Q: The target is a WYL domain-containing protein from Sphingobium, possibly a single domain of it: MSEQQIANAIRHKLVLSIRYKEEVRVIEPHLLGYDRDGHLTLSAWQISGIRPGWRDFHVEKLRAMSTTGQTFAMPRKGYNPMDTTLTRVVCRL

The starting nanobody, numbered sequentially along its chain, is: EVQLVESGGGLVQPGGSLRLSCAASGRTFSYYAMAWFRQAPGQEREFVAGINRDGGSTLYADSVRGRFTNSRDNSKNTLYLQMNSLRAEDTAVYYCAASKSRYALQNKDPEDFDYWGQGTLVTVSS

Folding the sequences together gives this model.
Amino acid sequence: MSEQQIANAIRHKLVLSIRYKEEVRVIEPHLLGYDRDGHLTLSAWQISGIRPGWRDFHVEKLRAMSTTGQTFAMPRKGYNPMDTTLTRVVCRL
Amino acid sequence: EVQLVESGGGLVQPGGSLRLSCAASGRTFSYYAMAWFRQAPGQEREFVAGINRDGGSTLYADSVRGRFTNSRDNSKNTLYLQMNSLRAEDTAVYYCAASKSRYALQNKDPEDFDYWGQGTLVTVSS
């Protein structure tokens, strides 16, 4: 799982399946960047699972990632591409 | 990495008060949104109170609103929970939790918190 693979999914609005904290999740990746501790962080809308919605994922904790074959047309409501929580943005919608 | 240690739990009568503390070490405390969760035996951890990184915004579960006050002192790396008008249903192990995610407080989901203390037991009993 690389920074470039995630950035590609953001640019092409690819719906991803990931394993994170032992659960498989379907997500819409929106923003990739580093937080204040230097952890690469993916901000995404989780479609599936117990609690769908916005989540931040630490990229180092992703255990699997694949495309689902689906795309999403528009950024999910509530998307903030200028969020200052991330100190260095790698890729955004 | 941040390490969190809770203290201040104990036995108290209904209507009484306790103040919990959560001492943080390791990383800059002001980077984290902080929350209190609690867990009674056989139950899932439930959100109690949250506070944003600078202390300007606080959130409370409906069951504790008006009775509990969540606060933080970033100069002392400490999170506090003042619990007043305690009831038997407040009996639980209370956990301090920290997250860098901007979504943690709105989701109120243990999953969005990366760092946890060991817990401190609060028993409210006659």

A: All structures and outcomes here are computed predictions, and real binding may differ.

Q: What happens with Y103F, D109R and D112G in the binder's CDR3?

A: Predicted affinity decreases sharply, and no reliable pose emerges. Y103 originally hydrogen-bonds to target S43 and rests against W54, R55 and D56. Binder D109 forms salt bridges with target R51 and R55, and D112 with R55. Removing both acids and adding an arginine probably clashes with that positive patch.

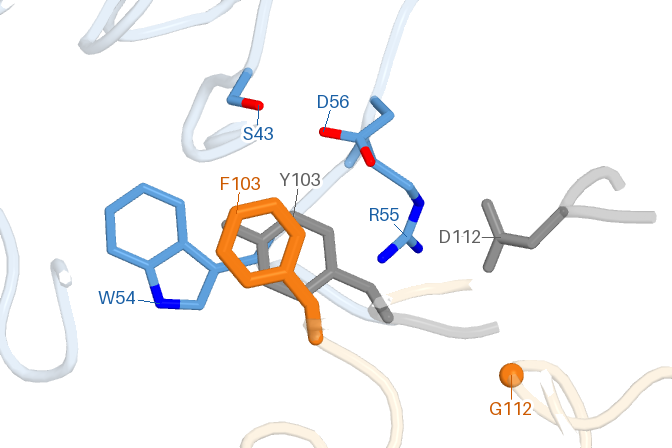
Y103F and D112G near target S43, W54, R55 and D56, with old side chains gray, new ones orange and target residues blue. In every panel, a dashed line is a polar contact in that particular model; the discussion ignores those that don't recur across predictions.

Q: Starting again from the original, how about Y32K, E111K and D112I?

A: The variant ranks far worse, and its placement is uncertain. In CDR1, Y32 had a hydrogen bond to target D37. In CDR3, E111 paired with target R25 and R55, where lysine would likely be repelled, and isoleucine cannot replace D112's salt bridge.

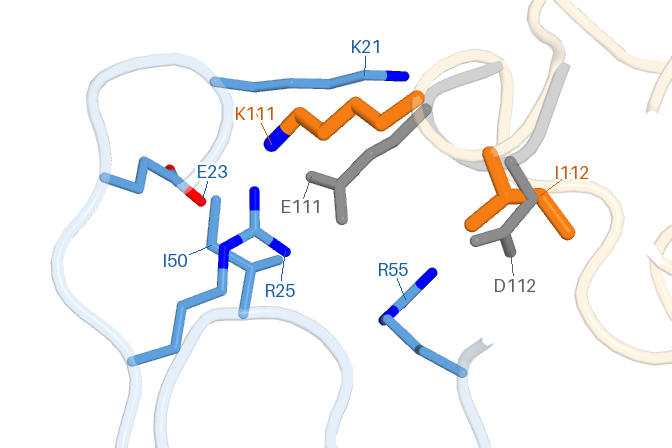
E111K and D112I, overlaid on the earlier pose, near target K21, R25 and R55.

Q: And R27K, D112Q and F113W?

A: These are predicted to weaken binding, leaving no dependable pose. Binder R27, in CDR1, paired with target D37, while F113 only grazed target K21. Neutralizing D112 removes an ionic partner for target R55, but any of the edits could be responsible.

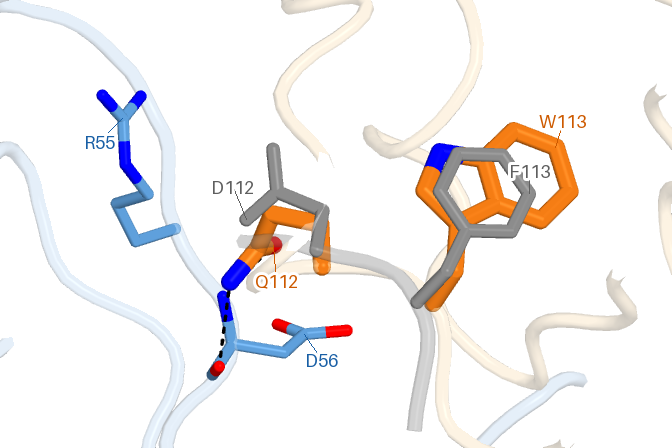
D112Q and F113W near target R55 and D56.

Q: What about E111D with F113Y?

A: Predicted affinity increases, and this becomes the running best. The shorter D111 keeps the salt bridges to target R25 and R55 and the backbone hydrogen bond to K21, but no longer sits close to the negative E23. That relief may help. Binder Y113 also gains a backbone hydrogen bond to target K21, as does R102 to target D56, so the credit cannot be assigned to either edit.

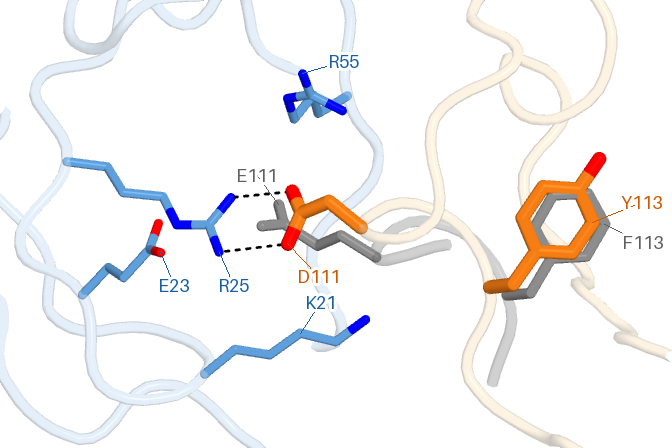
E111D and F113Y near target K21, E23, R25 and R55.

Q: How do R53G and S101N fare on that design?

A: The predicted effect is negative. Binder R53, in CDR2, only brushed target T85, and glycine makes no lasting contact. In CDR3, N101 still lies against target D56 but loses serine's hydrogen bond, suggesting that the smaller hydroxyl group fits this strand better.

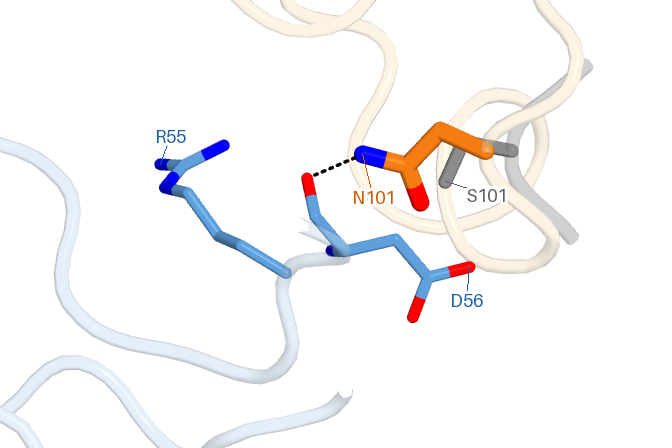
S101N near target R55 and D56.

Q: What do Y32S, R102N and D109N do?

A: They rank far below the running best, with no trustworthy pose. Binder Y32 had no stable contact there, but R102 engaged target S43, D56, D83 and T85. Asparagine at 109 keeps aspartate's shape without its charge, plausibly a costly loss beside target R51 and R55.

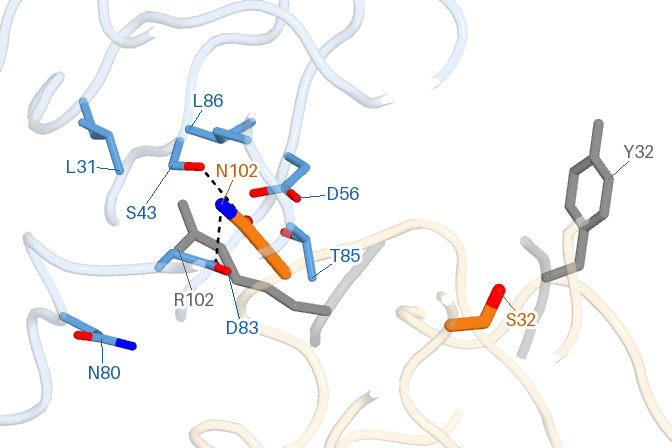
R102N and Y32S, with target S43, D56, N80, D83 and T85.

Q: And Y31F with Y103N?

A: This pair is predicted to be very harmful, and the binder's position is unresolved. Y31, in CDR1, lay against the target loop at R36 and D37, and phenylalanine retains its ring. Y103N gives up the broad aromatic surface covering target W54 to D56, making it the likelier, though unproven, cause.

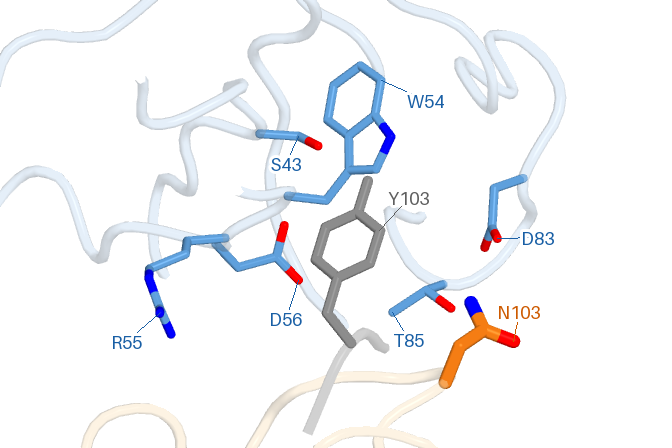
Y103N, overlaid on the earlier pose, near target S43, W54, R55 and D56.

Q: What does Y31D do alone?

A: It ranks worse. Where tyrosine covered target R36 and D37, aspartate just skims R36. Binder K100 loses its salt bridge to target D35 and hydrogen bond to H39, and R102 loses its bond to S43. New contacts, from binder Y32 to target D37 and binder D114 to target H58, apparently fail to compensate in this setting.

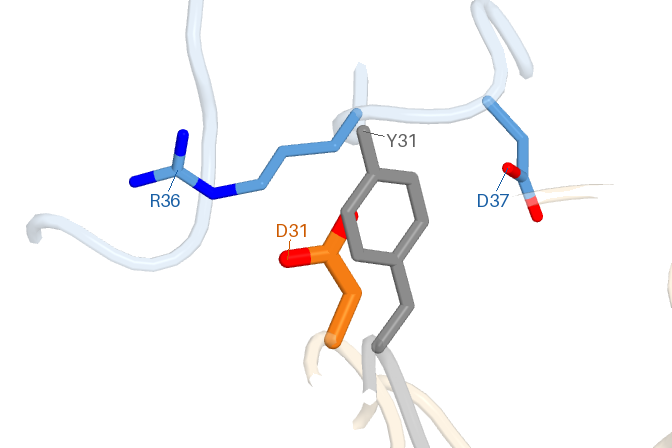
Y31D near target R36 and D37.

Q: And D109Y by itself?

A: Predicted affinity falls steeply. Tyrosine still leans on target R51, but the salt bridges to R51 and R55 vanish. Despite some new contacts, binder N107 also loses its hydrogen bond to the target's W54 backbone, and D114 its salt bridge to K61. The charge at 109 seems to anchor much of CDR3.

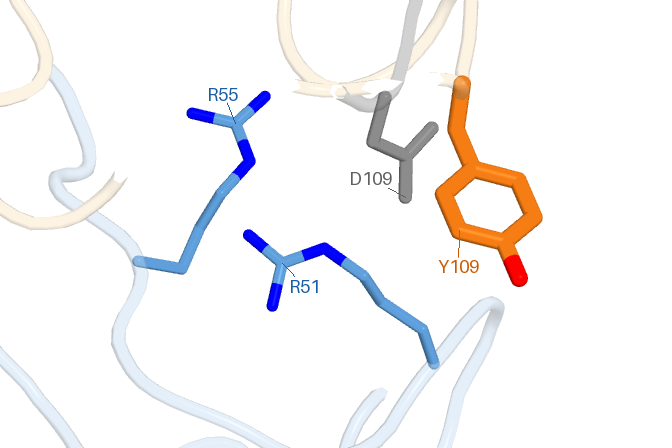
D109Y near target R51 and R55.

Q: What is the effect of R102Q?

A: It is predicted to strengthen binding and becomes the running best. Arginine's salt bridges to target D56 and D83 disappear, as do the hydrogen bonds from binder 102 and 103 to target S43. Glutamine keeps the backbone bond to D56 and hydrogen-bonds to N80 and D83 in a target loop. Its amide can both donate and accept hydrogen bonds, which may suit this spot better than a bulky positive group.

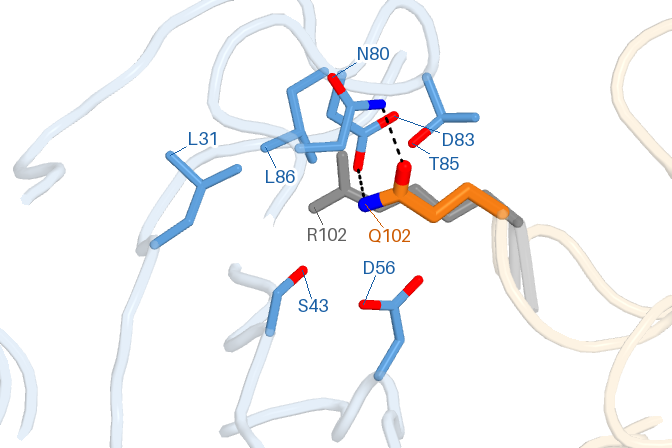
R102Q near target S43, D56, N80, D83 and T85.

Q: With that carried forward, how do Y32F, Y103R and D109E rank?

A: Far worse, and no pose is convincing. Binder Y32 had only slight contact with target D37. Y103R puts a positive charge where a ring lay against target R55, which probably fits poorly. D109E preserves the charge but lengthens the side chain, and its own effect cannot be separated.

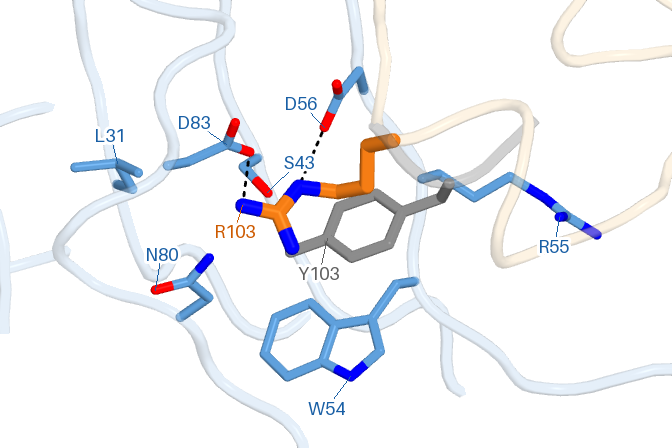
Y103R near target W54, R55 and D56.

Q: What about Q102S, D111W and D112Q?

A: The predicted effect is strongly negative. Binder S102 hydrogen-bonds to target D83 but no longer reaches N80. W111 lies against target Q46, R51 and R55, and Q112 bonds to the W54 backbone, but their salt bridges are gone. Added surface contact seems a poor substitute for charge here.

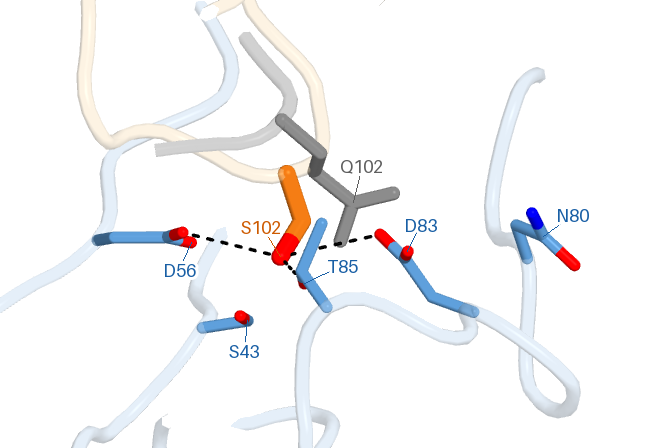
Q102S near target D56, N80 and D83.

Q: And Y31E with D112Q?

A: Predicted affinity decreases. Binder E31 trades the ring's packing for a negative charge close to target D37. Q112 rests on target R55 and hydrogen-bonds to the D56 backbone, but cannot form aspartate's salt bridge. Both changes look electrostatically unfavorable.

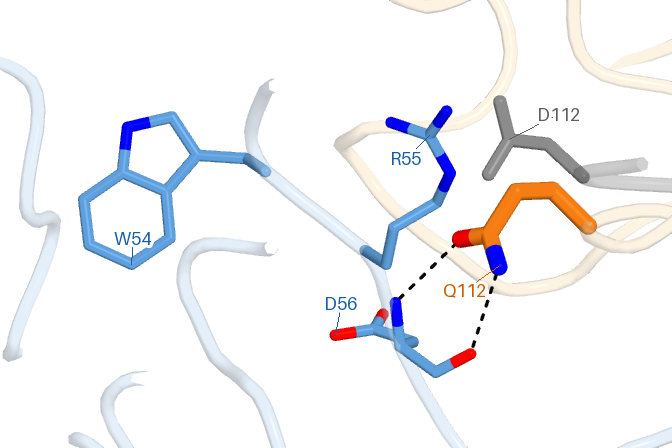
D112Q near target W54, R55 and D56.

Q: How does Q102G with Y103H turn out?

A: It ranks much worse, with no settled binding arrangement. Glycine removes the amide that reached target N80 and D83 and may loosen CDR3. Histidine offers target W54 to D56 a smaller, more polar ring than tyrosine.

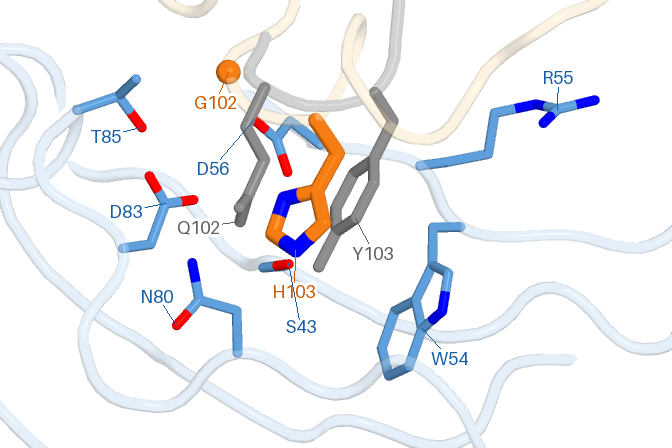
Y103H and Q102G near target W54, R55, D56, N80 and D83.

Q: What follows from Y31W, S101R and D112K?

A: Binding is predicted to weaken greatly, and the pose is unreliable. The edits enlarge the ring beside target R36 and D37, replace the small serine bonded to target D56, and reverse the charge facing target R55. Crowding and repulsion are both plausible.

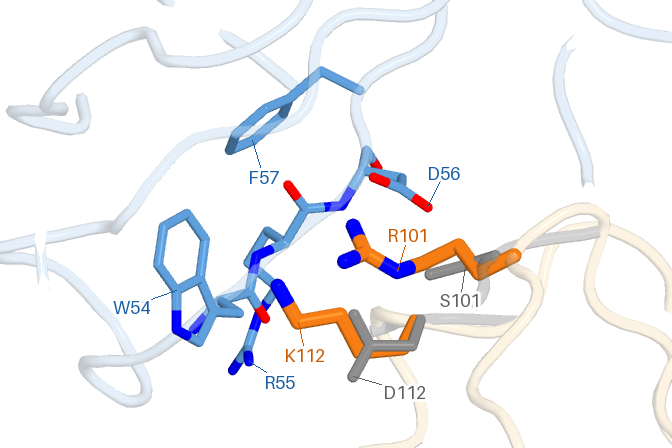
S101R and D112K, overlaid on the earlier pose, near target W54, R55 and D56.

Q: What about Y31D, K100H and Y113F together?

A: The combination is predicted to be helpful and becomes the running best. In CDR3, H100 gives up lysine's salt bridges to target D35 and D37 and its bond to H39, instead nestling against both aspartates and hydrogen-bonding to D37. Binder Y32 gains a hydrogen bond to D37, and Y115 to D37 and H39. Binder D31 packs against target R36, and the restored F113 keeps the backbone bond to K21, which needs no hydroxyl.

Y31D ranked worse alone, when K100's contacts suffered, so its effect may depend on the residue at 100. This round isolates none of the edits.

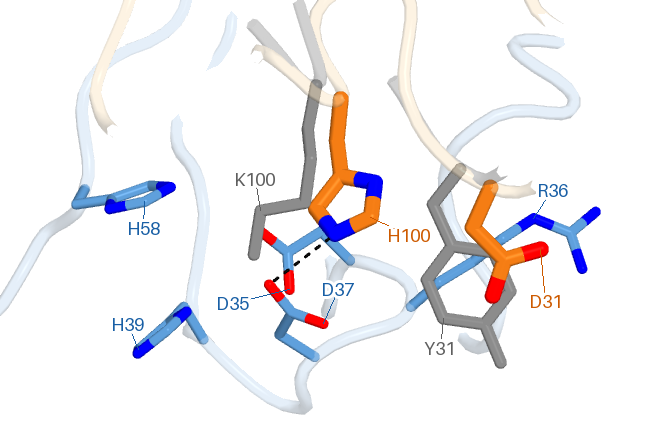
K100H and Y31D near target D35, R36, D37 and H39.

Q: On that design, what do R53W, S99T and D111E do?

A: They rank worse. Binder W53 packs against target T85 and removes a positive charge near R36, while CDR3 position 99 makes no stable contact either way. E111 keeps its salt bridges but again approaches target E23, and binder D114 loses its salt bridges to target K21 and K61. This fits a preference for aspartate at 111 without proving it.

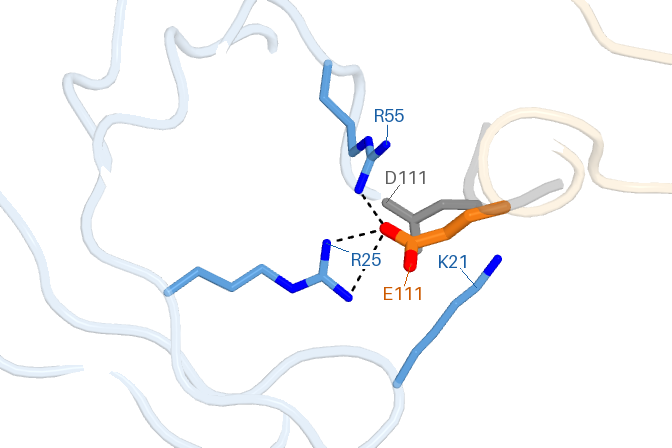
D111E near target K21, R25 and R55.

Q: Which design ranks best overall?

A: The one carrying Y31D, K100H, R102Q and E111D. It ranks far better than the start, with a confidently predicted interface: EVQLVESGGGLVQPGGSLRLSCAASGRTFSDYAMAWFRQAPGQEREFVAGINRDGGSTLYADSVRGRFTNSRDNSKNTLYLQMNSLRAEDTAVYYCAASHSQYALQNKDPDDFDYWGQGTLVTVSS

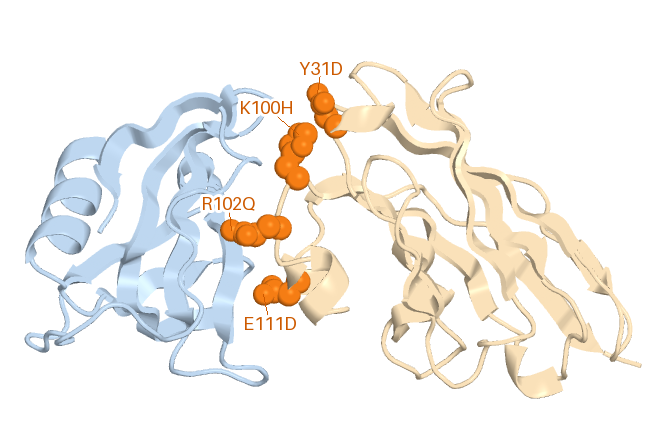
The final complex, with the target pale blue, the binder pale orange and side chains that differ from the start as orange spheres.

Q: What does this target want from a binder?

A: The predictions favor an acidic CDR3 stretch, with aspartates at 109, 111, 112 and 114 facing the target's basic R51, R55, R25, K21 and K61. The evidence is most direct at 109, though every variant that removes the charge at 111 or 112 also ranks worse.

Just before that stretch, they favor serine at 101 bonding to target D56, glutamine at 102 reaching N80 and D83, and tyrosine at 103 covering W54 to D56. Every replacement of Y103 ranks far worse, although always alongside other edits.

Around target D35 to H39, the best design uses hydrogen bonds from binder Y32, H100 and Y115, plus a salt bridge from R27. Aspartate at 31 is favored only in combination.

The predictions argue against positive or neutral side chains in place of the CDR3 acids, against losing the tyrosine at 103, and possibly against longer acids at 31 and 111, which approach the target's own negative charges.